Researcher: The target is TusB, a sulfurtransferase complex subunit from Acinetobacter: MKSNQTLYLVQSTYAHTDAALNKLLQIHTMHDAIILMGDSVLFAEDQRLMHLENIYILENDAEILVSNLPTHIQCIHYAQFADLILNFTRSISLK

The starting binder is an antibody Fv: VH: QITLKESGPTLVKPTQTLTLTCTFSGFSLSDFGVKVSWIRQPPGKALEWLASINFNDHTNNNPSLKSRLTVTKDTSKNQVVLTMTNMDPVDTATYYCARSASTEDSPYSLDIWGQGTLVTVSS VL: DIQMTQSPSSLSTSVGDRVTITCRASQDSGIVVAWYQQKPGKAPKLLIYANSNLASGVASRFSGSGSGTDFTFTISSLQPEDVATYFCQQKYKGLWTFGQGTKLEIK

In silico complex, binder last:
């Protein structure tokens, strides 16, 4: 049984996302999930994320990406986002 | 109790297409964070990952083999199917399916494996 | 991509001995490593995940450590049933990579 399971919502502006990712990596654990939202999706190919799993982007937010998603990041529909939320006991927004 | 079992032909001729089925129980591929992977092992050699499919239909294929591999699932039957085209004698190996889940050990390891099935590619 | 180089390739030692197997990653990318045991004719069995966590039902004589590029698997006191090949494994950019294996035998 997991003692802590957190969904991190990275909702920072483009200018603030570097700092948000640094904070995320300090507090993130292997059972946690990450969703990149808004302008933060432009960091999808950031090296800090390449060794992580359970990284998600909503399909609507993915529309601003020029290239295909990296292979370790999963594009999800809104219904799948609802399922994602149900699997976590808390969420933390990183702005 | 979680189990996986591979099924399909044990002998395939060169150039033919291999189709293997992984049938599992004790979990569903619709469960959040669940992924099923195919791994092969030539006799006496190292394990080689082939392909994976996850709960939301995302697939990853080994880049060295990607044009030859297709992985699909049938969630209602608890099955994952691997198709590998243009078989060659060097593809002779034991083929395994295995599970990973973000809600258990971690998405970075394969916690439950099938018993494997030996596929020989020969004239 | 990250290569995993495992050493030694084979090892023969006595019951009760301490066994150490290492894996080296070709670069430090923040990966974690899992360790598997494969007995002759059997599928691999997960022993250690995320560098040092013991998988459920696995004996406490097995342990793992390491970070960065250097990872170590240890059997504190070798038992007859530990005859197997041992593999390390990592995942990076969605790609699974295994070490080439270490064949462990008892004298």
């Amino acid at each position: 049984m997991k003692s802590n399971q957190t969904l991190y919502l990275v909702q920072s502006t483009y200018a603030h996302t570097d700092a948000a990712l640094n904070k995320l990596l300090q507090i993130h654990t292997m059972h946690d999930a990450i969703i990149l939202m808004g302008d933060s999706v432009l960091f999808a190919e950031d090296q800090r994320l390449m060794h992580l799993e359970n990284i998600y982007i909503l399909e609507n937010d993915a529309e601003i990406l020029v290239s295909n998603l990296p292979t370790h990041i999963q594009c999800i529909h809104y219904a799948q986002f609802a399922d994602l939320i149900l699997n976590f006991t808390r969420s933390i927004s990183l702005k | 109790q979680i189990t996986l079992k591979e099924s399909g032909p044990t002998l395939v001729k060169p150039t033919q297409t291999l189709t293997l089925t992984c049938t599992f129980s004790g979990f569903s591929l619709s469960d959040f964070g669940v992924k099923v992977s195919w791994i092969r092992q030539p006799p006496g050699k190292a394990l080689e990952w082939l392909a994976s499919i996850n709960f939301n239909d995302h697939t990853n294929n080994n880049p060295s083999l990607k044009s030859r591999l297709t992985v699909t699932k049938d969630t209602s039957k608890n099955q994952v199917v691997l198709t590998m085209t243009n078989m060659d004698p060097v593809d002779t190996a034991t083929y395994y399916c295995a599970r990973s889940a973000s809600t258990e050990d971690s998405p970075y390891s394969l916690d439950i494996w099938g018993q494997g099935t030996l596929v020989t590619v020969s004239s | 991509d990250i290569q995993m180089t495992q050493s030694p390739s084979s090892l023969s030692t006595s019951v009760g001995d301490r066994v150490t197997i290492t894996c080296r990653a070709s670069q430090d990318s923040g990966i974690v490593v899992a360790w598997y045991q494969q007995k002759p004719g059997k599928a691999p069995k997960l022993l250690i995940y995320a560098n040092s966590n013991l998988a459920s039902g696995v004996a406490s004589r097995f342990s793992g450590s390491g970070s960065g590029t250097d990872f170590t698997f240890t059997i504190s006191s070798l038992q007859p049933e530990d005859v197997a090949t041992y593999f390390c494994q990592q995942k990076y950019k969605g790609l699974w990579t295994f070490g080439q294996g270490t064949k462990l035998e008892i004298k």

Where does it sit?

Modeller: It covers TusB loop residues Met30, Glu53 and Thr71, strand residues Tyr56 and Gln74, and helix residues Met50, Leu84 and Asn87. Binder residues carry HC for heavy chain or LC for light chain, and unprefixed residues are TusB's. Numbering runs sequentially along each chain. All structures and binding effects here are computed, not measured.

Researcher: The first round combines LC p.Lys91His and LC p.Lys93Phe. What happens?

Modeller: In CDR-L3, LC Lys91 forms a salt bridge with Glu53, while LC Lys93 lies against Met50 and hydrogen-bonds through its backbone to Met50 and Thr71. The pair scores far below the starting design, which remains the parent sequence. No reliable pose emerges, so contacts cannot explain the loss.

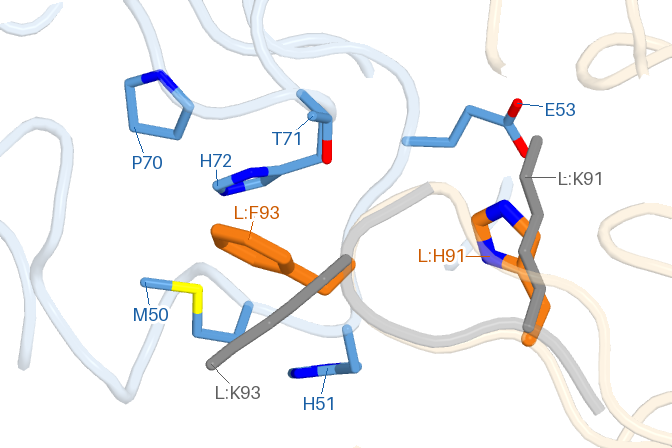
LC p.Lys91His and LC p.Lys93Phe near Met50, Glu53 and Thr71, with old side chains gray, new ones orange and target residues blue. Each close-up shows one of several predicted models, with close polar atoms joined by dashes; a bond that most other predictions lack is treated as absent in the text.

Researcher: What about HC p.His58Ser in CDR-H2?

Modeller: HC His58 hydrogen-bonds to the Thr71 backbone and rests on Gln74. Predicted binding is about the same, so the parent sequence stays. Serine hydrogen-bonds to Gln74, perhaps trading one polar contact for a comparable one.

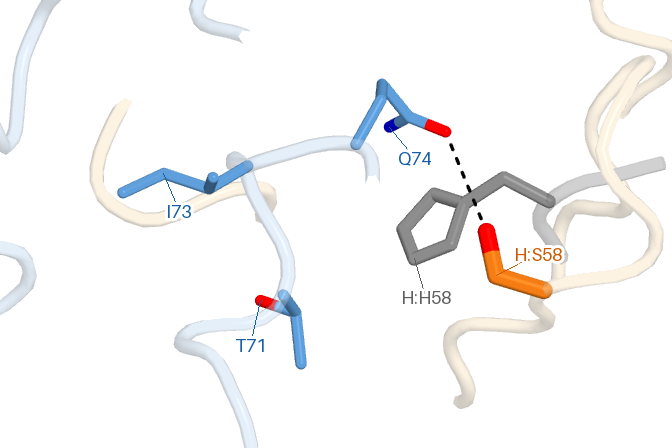
HC p.His58Ser beside Thr71, Ile73 and Gln74.

Researcher: And LC p.Lys91His alone?

Modeller: This replaces the lysine paired with Glu53. It scores about level with the parent sequence and is not kept. Histidine hydrogen-bonds to Glu53, apparently an adequate substitute. That implicates LC p.Lys93Phe, alone or in combination, in the first round's loss.

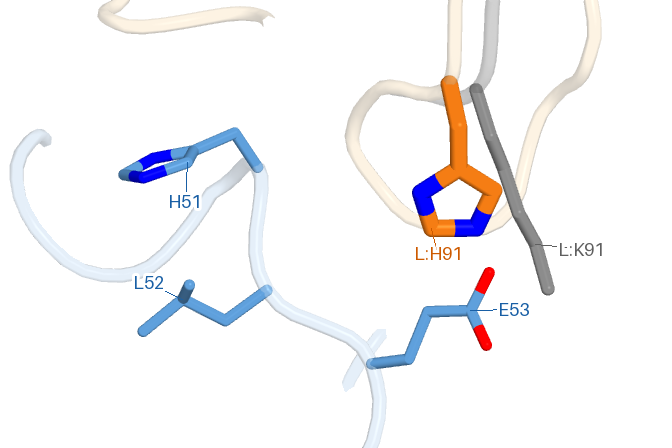
LC p.Lys91His with His51, Leu52 and Glu53.

Researcher: What does HC p.Glu104Asp do in CDR-H3?

Modeller: HC Glu104 only grazes Lys2 and His31. Expected affinity is essentially unchanged, and glutamate stays. The aspartate's backbone hydrogen-bonds to Lys2, but shortening a loosely engaged side chain while keeping its charge probably matters little.

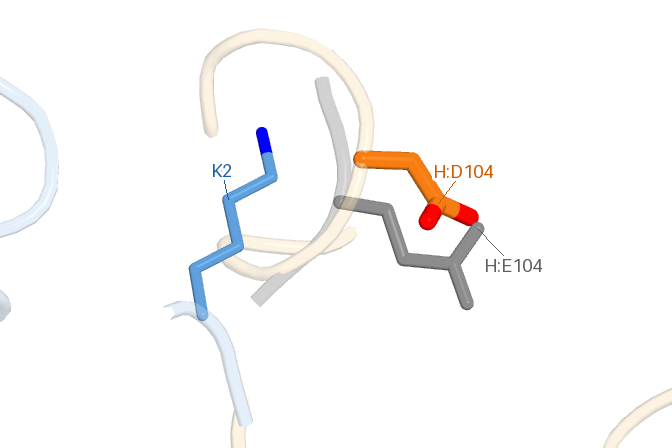
HC p.Glu104Asp next to Lys2.

Researcher: How does HC p.Ser106Trp fare in the same loop?

Modeller: HC Ser106 has no consistent contact with TusB. The mutation is predicted to weaken binding and is dropped. Tryptophan does reach Met30, so the contacts leave the loss unexplained.

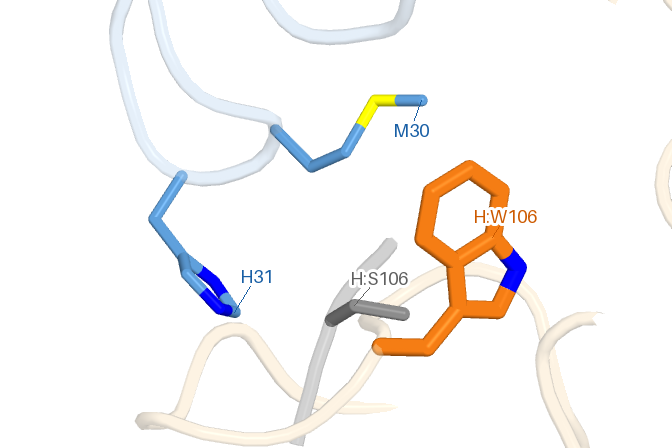
HC p.Ser106Trp near Met30 and His31.

Researcher: What comes of LC p.Lys91Tyr with LC p.Lys93Trp?

Modeller: These lysines engage Glu53, Met50 and Thr71. Replacing both is expected to reduce affinity sharply, so they stay. The variant cannot be placed with confidence. Both rounds with an aromatic at LC position 93 fare badly, suggesting a poor fit, though neither changes it alone.

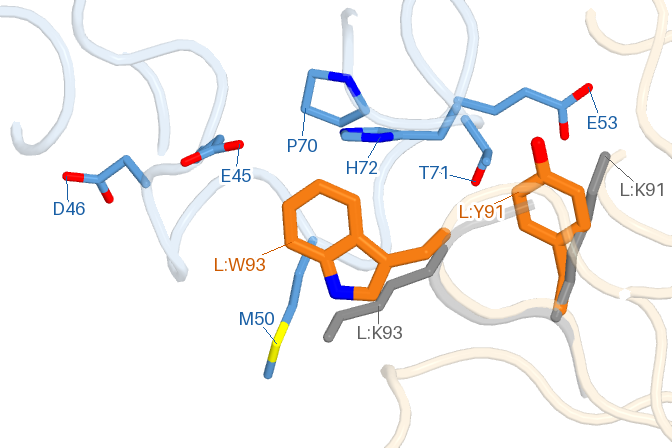
LC p.Lys91Tyr and LC p.Lys93Trp among Glu45, Met50, Glu53 and His72.

Researcher: Back in CDR-H3, what about HC p.Pro107Glu?

Modeller: HC Pro107 sits against Glu53. The mutation is predicted to strengthen binding and enters the parent sequence. The pose shifts, with HC Glu107 lying against Met30. HC Tyr108 exchanges its hydrogen bond to the Glu53 backbone for one to Asn54, which HC Phe32 now also touches. Removing proline's constraint may let the loop settle differently.

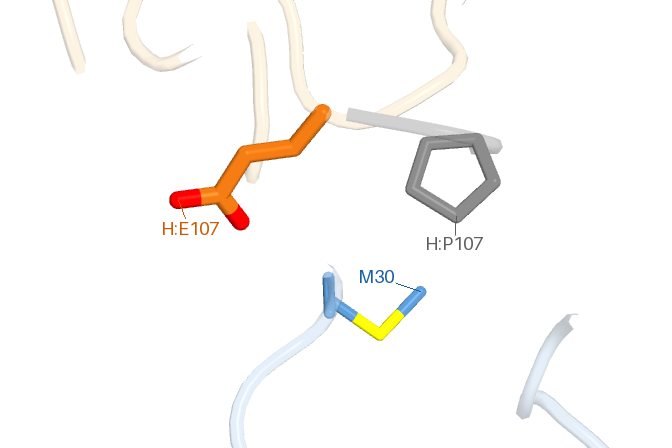
HC p.Pro107Glu by Met30, with the old binder laid onto the new pose.

Researcher: What follows from HC p.Phe32Ser plus HC p.Tyr108Ile?

Modeller: HC Phe32, in CDR-H1, contacts Asn54, Leu84, Asn87 and Phe88. HC Tyr108 touches Met30 and Glu53 and hydrogen-bonds to Asn54. This variant scores far below the parent sequence and is discarded. In a shifted pose, serine meets Ser3 and His31, while isoleucine finds no lasting partner. Losing broad aromatic surfaces probably hurts, but the two effects cannot be separated.

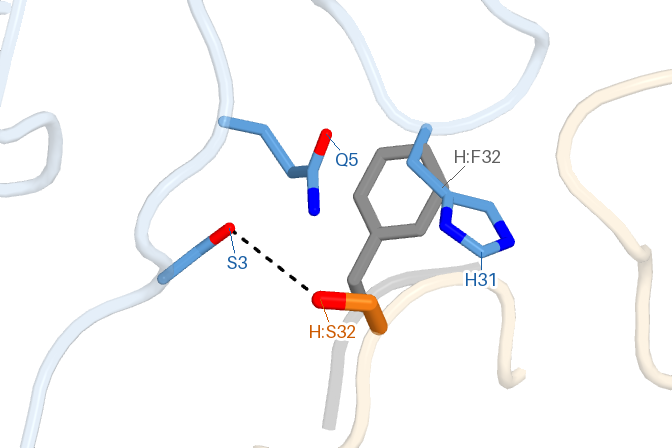
HC p.Phe32Ser near Ser3, Gln5 and His31, with the old binder laid onto the new pose.

Researcher: And HC p.Ser102Pro in CDR-H3?

Modeller: HC Ser102 hydrogen-bonds through its backbone to His31. Proline is expected to enhance affinity greatly and is carried forward. Its ring presses against Met30, HC Glu104 gains contact there too, and HC Tyr108 hydrogen-bonds to the Met30 backbone. Proline may stiffen the loop in a shape that cups this nonpolar side chain.

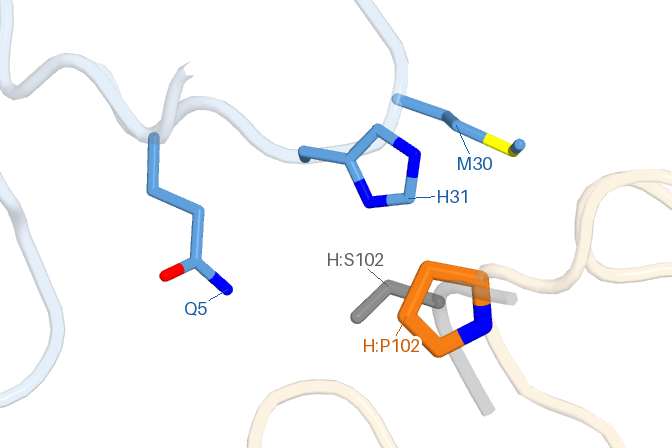
HC p.Ser102Pro with Gln5, Met30 and His31.

Researcher: What is the effect of HC p.Phe32Tyr?

Modeller: HC Phe32 now nestles among His31, Asn54, Asn87 and Phe88. Tyrosine scores below the parent sequence and is not retained. It hydrogen-bonds to Asn54 and the His31 backbone, but HC Tyr108 loses its bond to Met30, and LC Lys93 loses the Glu45 salt bridge and His72 contact it has by now. Accommodating the hydroxyl may disturb the wider interface.

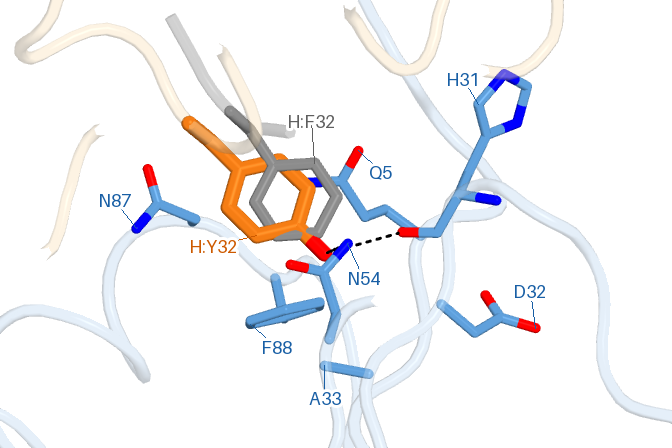
HC p.Phe32Tyr amid His31, Asn54, Asn87 and Phe88.

Researcher: And next door, HC p.Gly33Tyr?

Modeller: HC Gly33 just brushes Asn54. The mutation is predicted to weaken binding greatly, so glycine stays. Tyrosine contacts His31, Asp32, Asn54 and Phe88 and hydrogen-bonds to the target backbone. However, HC Phe32 loses His31 and Asn54, and HC Asn60 loses its bond to Thr71. The new ring seems to compete with its neighbour for space.

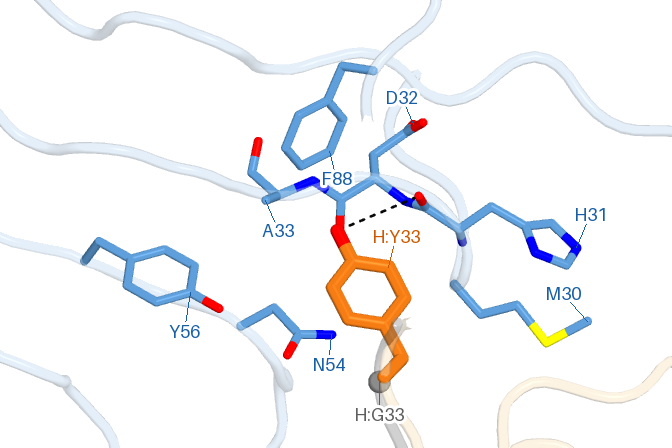
HC p.Gly33Tyr beside His31, Asp32, Asn54 and Phe88.

Researcher: How do HC p.Phe55Trp and HC p.Thr59Lys do together in CDR-H2?

Modeller: HC Phe55 only skims Asn54, Tyr56, Leu84 and Asn87, and HC Thr59 has no stable contact. The pair scores above the parent sequence and replaces it. Tryptophan rests on Leu84 and Asn87 and hydrogen-bonds to Asn54, while lysine finds no regular partner. A larger ring with an NH donor plausibly suits this partly polar patch, but neither mutation is tested alone.

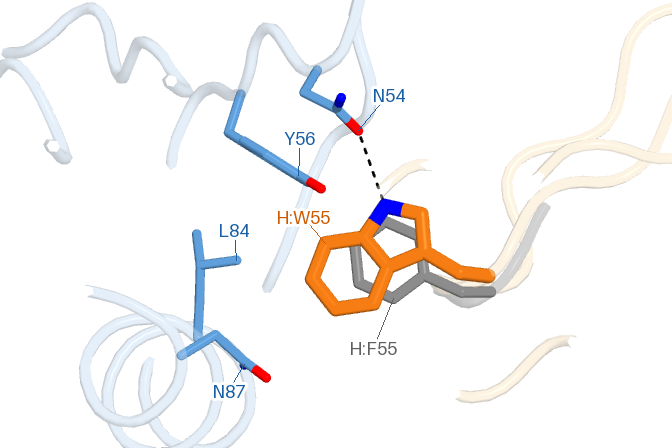
HC p.Phe55Trp with Asn54, Tyr56, Leu84 and Asn87.

Researcher: What about HC p.Gly33Asn with HC p.Tyr108Val?

Modeller: HC Gly33 lightly touches Asn54, while HC Tyr108 links Met30, Glu53 and Asn54. The combination is expected to reduce affinity substantially and is set aside. Asparagine makes only glancing contacts, valine keeps just Met30, and the pose shifts, parting HC Phe32 and HC Trp55 from Asn54. Disrupting the contacts around Asn54 is a likely cause, and either mutation could contribute.

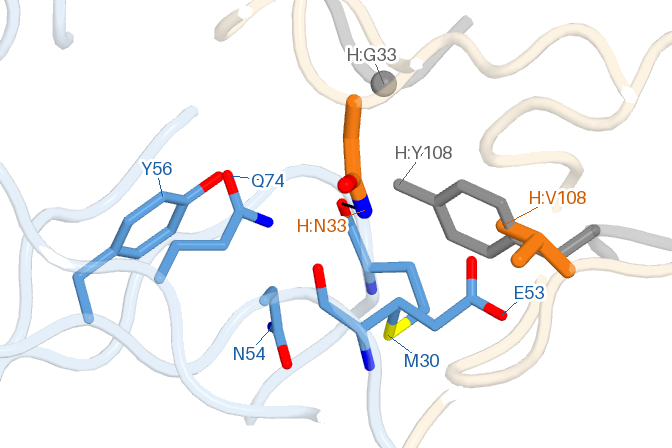
HC p.Gly33Asn and HC p.Tyr108Val near Met30, Glu53 and Asn54.

Researcher: And HC p.His58Leu with HC p.Tyr108Val?

Modeller: HC His58 lies along His72, Ile73 and Gln74, and HC Tyr108 again spans Met30, Glu53 and Asn54. This round scores far below the parent sequence, which stands. Leucine retains His72 and Gln74, but valine makes no persistent contact. Every round replacing HC Tyr108 fares much worse, suggesting that short branched side chains lack its reach and hydrogen bonding, although each includes another mutation.

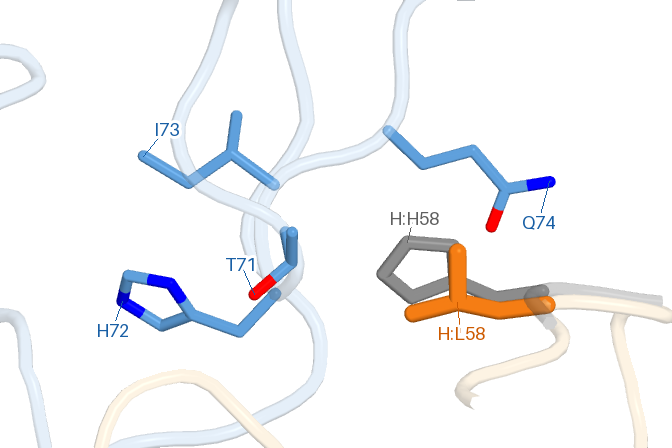
HC p.His58Leu alongside His72, Ile73 and Gln74.

Researcher: What happens with HC p.Glu104Tyr?

Modeller: HC Glu104 now leans on Met30 and hydrogen-bonds to His31. Tyrosine is predicted to weaken binding and is left out. It scarcely reaches Met30, and although HC Asp105 gains hydrogen bonds nearby, HC Glu107 loses its Met30 contact and HC Tyr108 its bond to that backbone. The bulky ring may rearrange the loop.

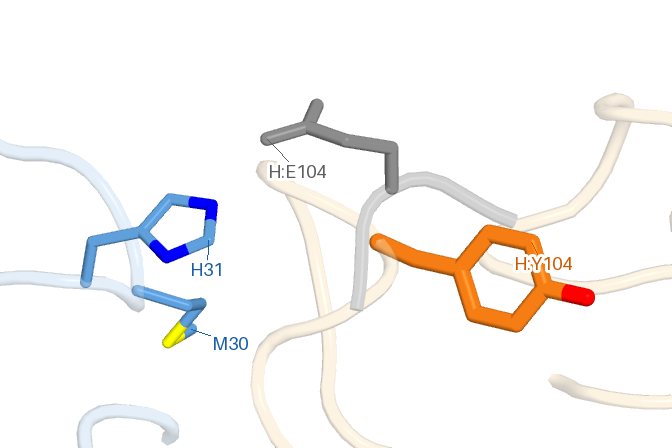
HC p.Glu104Tyr by Met30 and His31.

Researcher: How about HC p.Asn60Ser with LC p.Lys91His?

Modeller: HC Asn60, in CDR-H2, hydrogen-bonds to the Thr71 backbone, and LC Lys91 pairs with Glu53. The variant scores far below the parent sequence and is not adopted. Serine loses touch with TusB, histidine makes only a backbone hydrogen bond to His51, and LC Lys93 loses Glu45 and His72. Serine may be too short, but histidine's earlier neutrality comes from a different parent sequence, so either could be responsible.

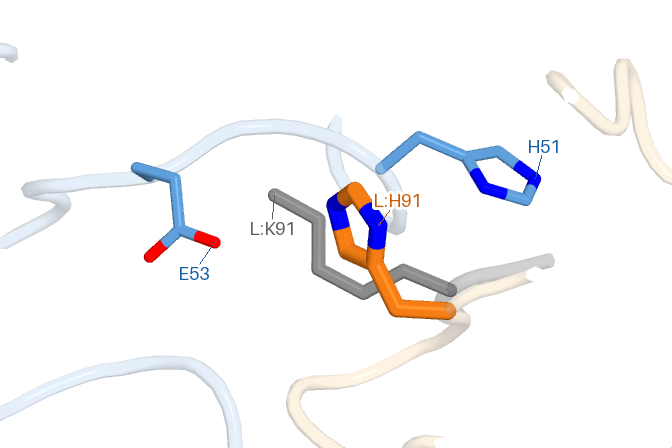
LC p.Lys91His near His51 and Glu53.

Researcher: Which design is best overall?

Modeller: The one carrying HC p.Phe55Trp, HC p.Thr59Lys, HC p.Ser102Pro and HC p.Pro107Glu. It scores far above the start, with a confidently predicted interface: VH: QITLKESGPTLVKPTQTLTLTCTFSGFSLSDFGVKVSWIRQPPGKALEWLASINWNDHKNNNPSLKSRLTVTKDTSKNQVVLTMTNMDPVDTATYYCARSAPTEDSEYSLDIWGQGTLVTVSS VL: DIQMTQSPSSLSTSVGDRVTITCRASQDSGIVVAWYQQKPGKAPKLLIYANSNLASGVASRFSGSGSGTDFTFTISSLQPEDVATYFCQQKYKGLWTFGQGTKLEIK

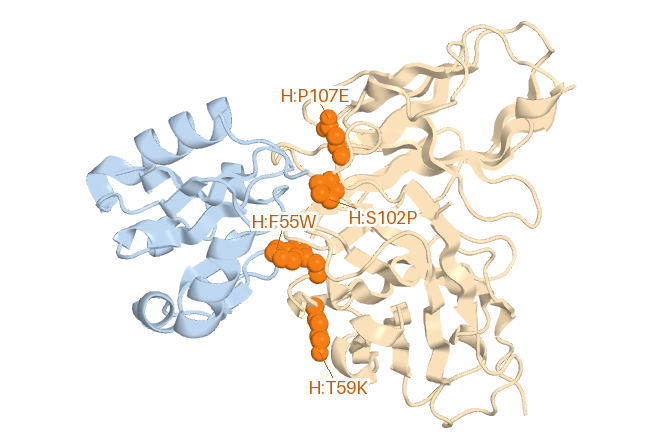
The whole final complex, with TusB pale blue, the binder pale orange and side chains that differ from the start as orange spheres.

Researcher: So what does TusB want from a binder?

Modeller: The predictions favor a CDR-H3 gathered around Met30, with HC Pro102, HC Glu107, an acidic residue at HC position 104, and HC Tyr108 reaching across to Glu53 and Asn54. They favor aromatic rings, HC Phe32 and HC Trp55, on the patch formed by Asn54, Leu84, Asn87 and Phe88, with tiny HC Gly33 leaving room.

Polar partners complete the modelled interface. HC Lys35 and LC Lys91 pair with Glu53, LC Lys93 pairs with Glu45, and hydrogen bonds join LC Tyr92 to Gln47, HC Asn56 to Tyr56 and HC Asn60 to Thr71.

The predictions argue against tyrosine at HC positions 32, 33 and 104 and tryptophan at HC position 106. From paired mutations only, they also discourage aromatics at LC position 93 and shorter side chains at HC positions 60 and 108. A side chain that gains contacts of its own can still lower predicted affinity when other residues lose theirs.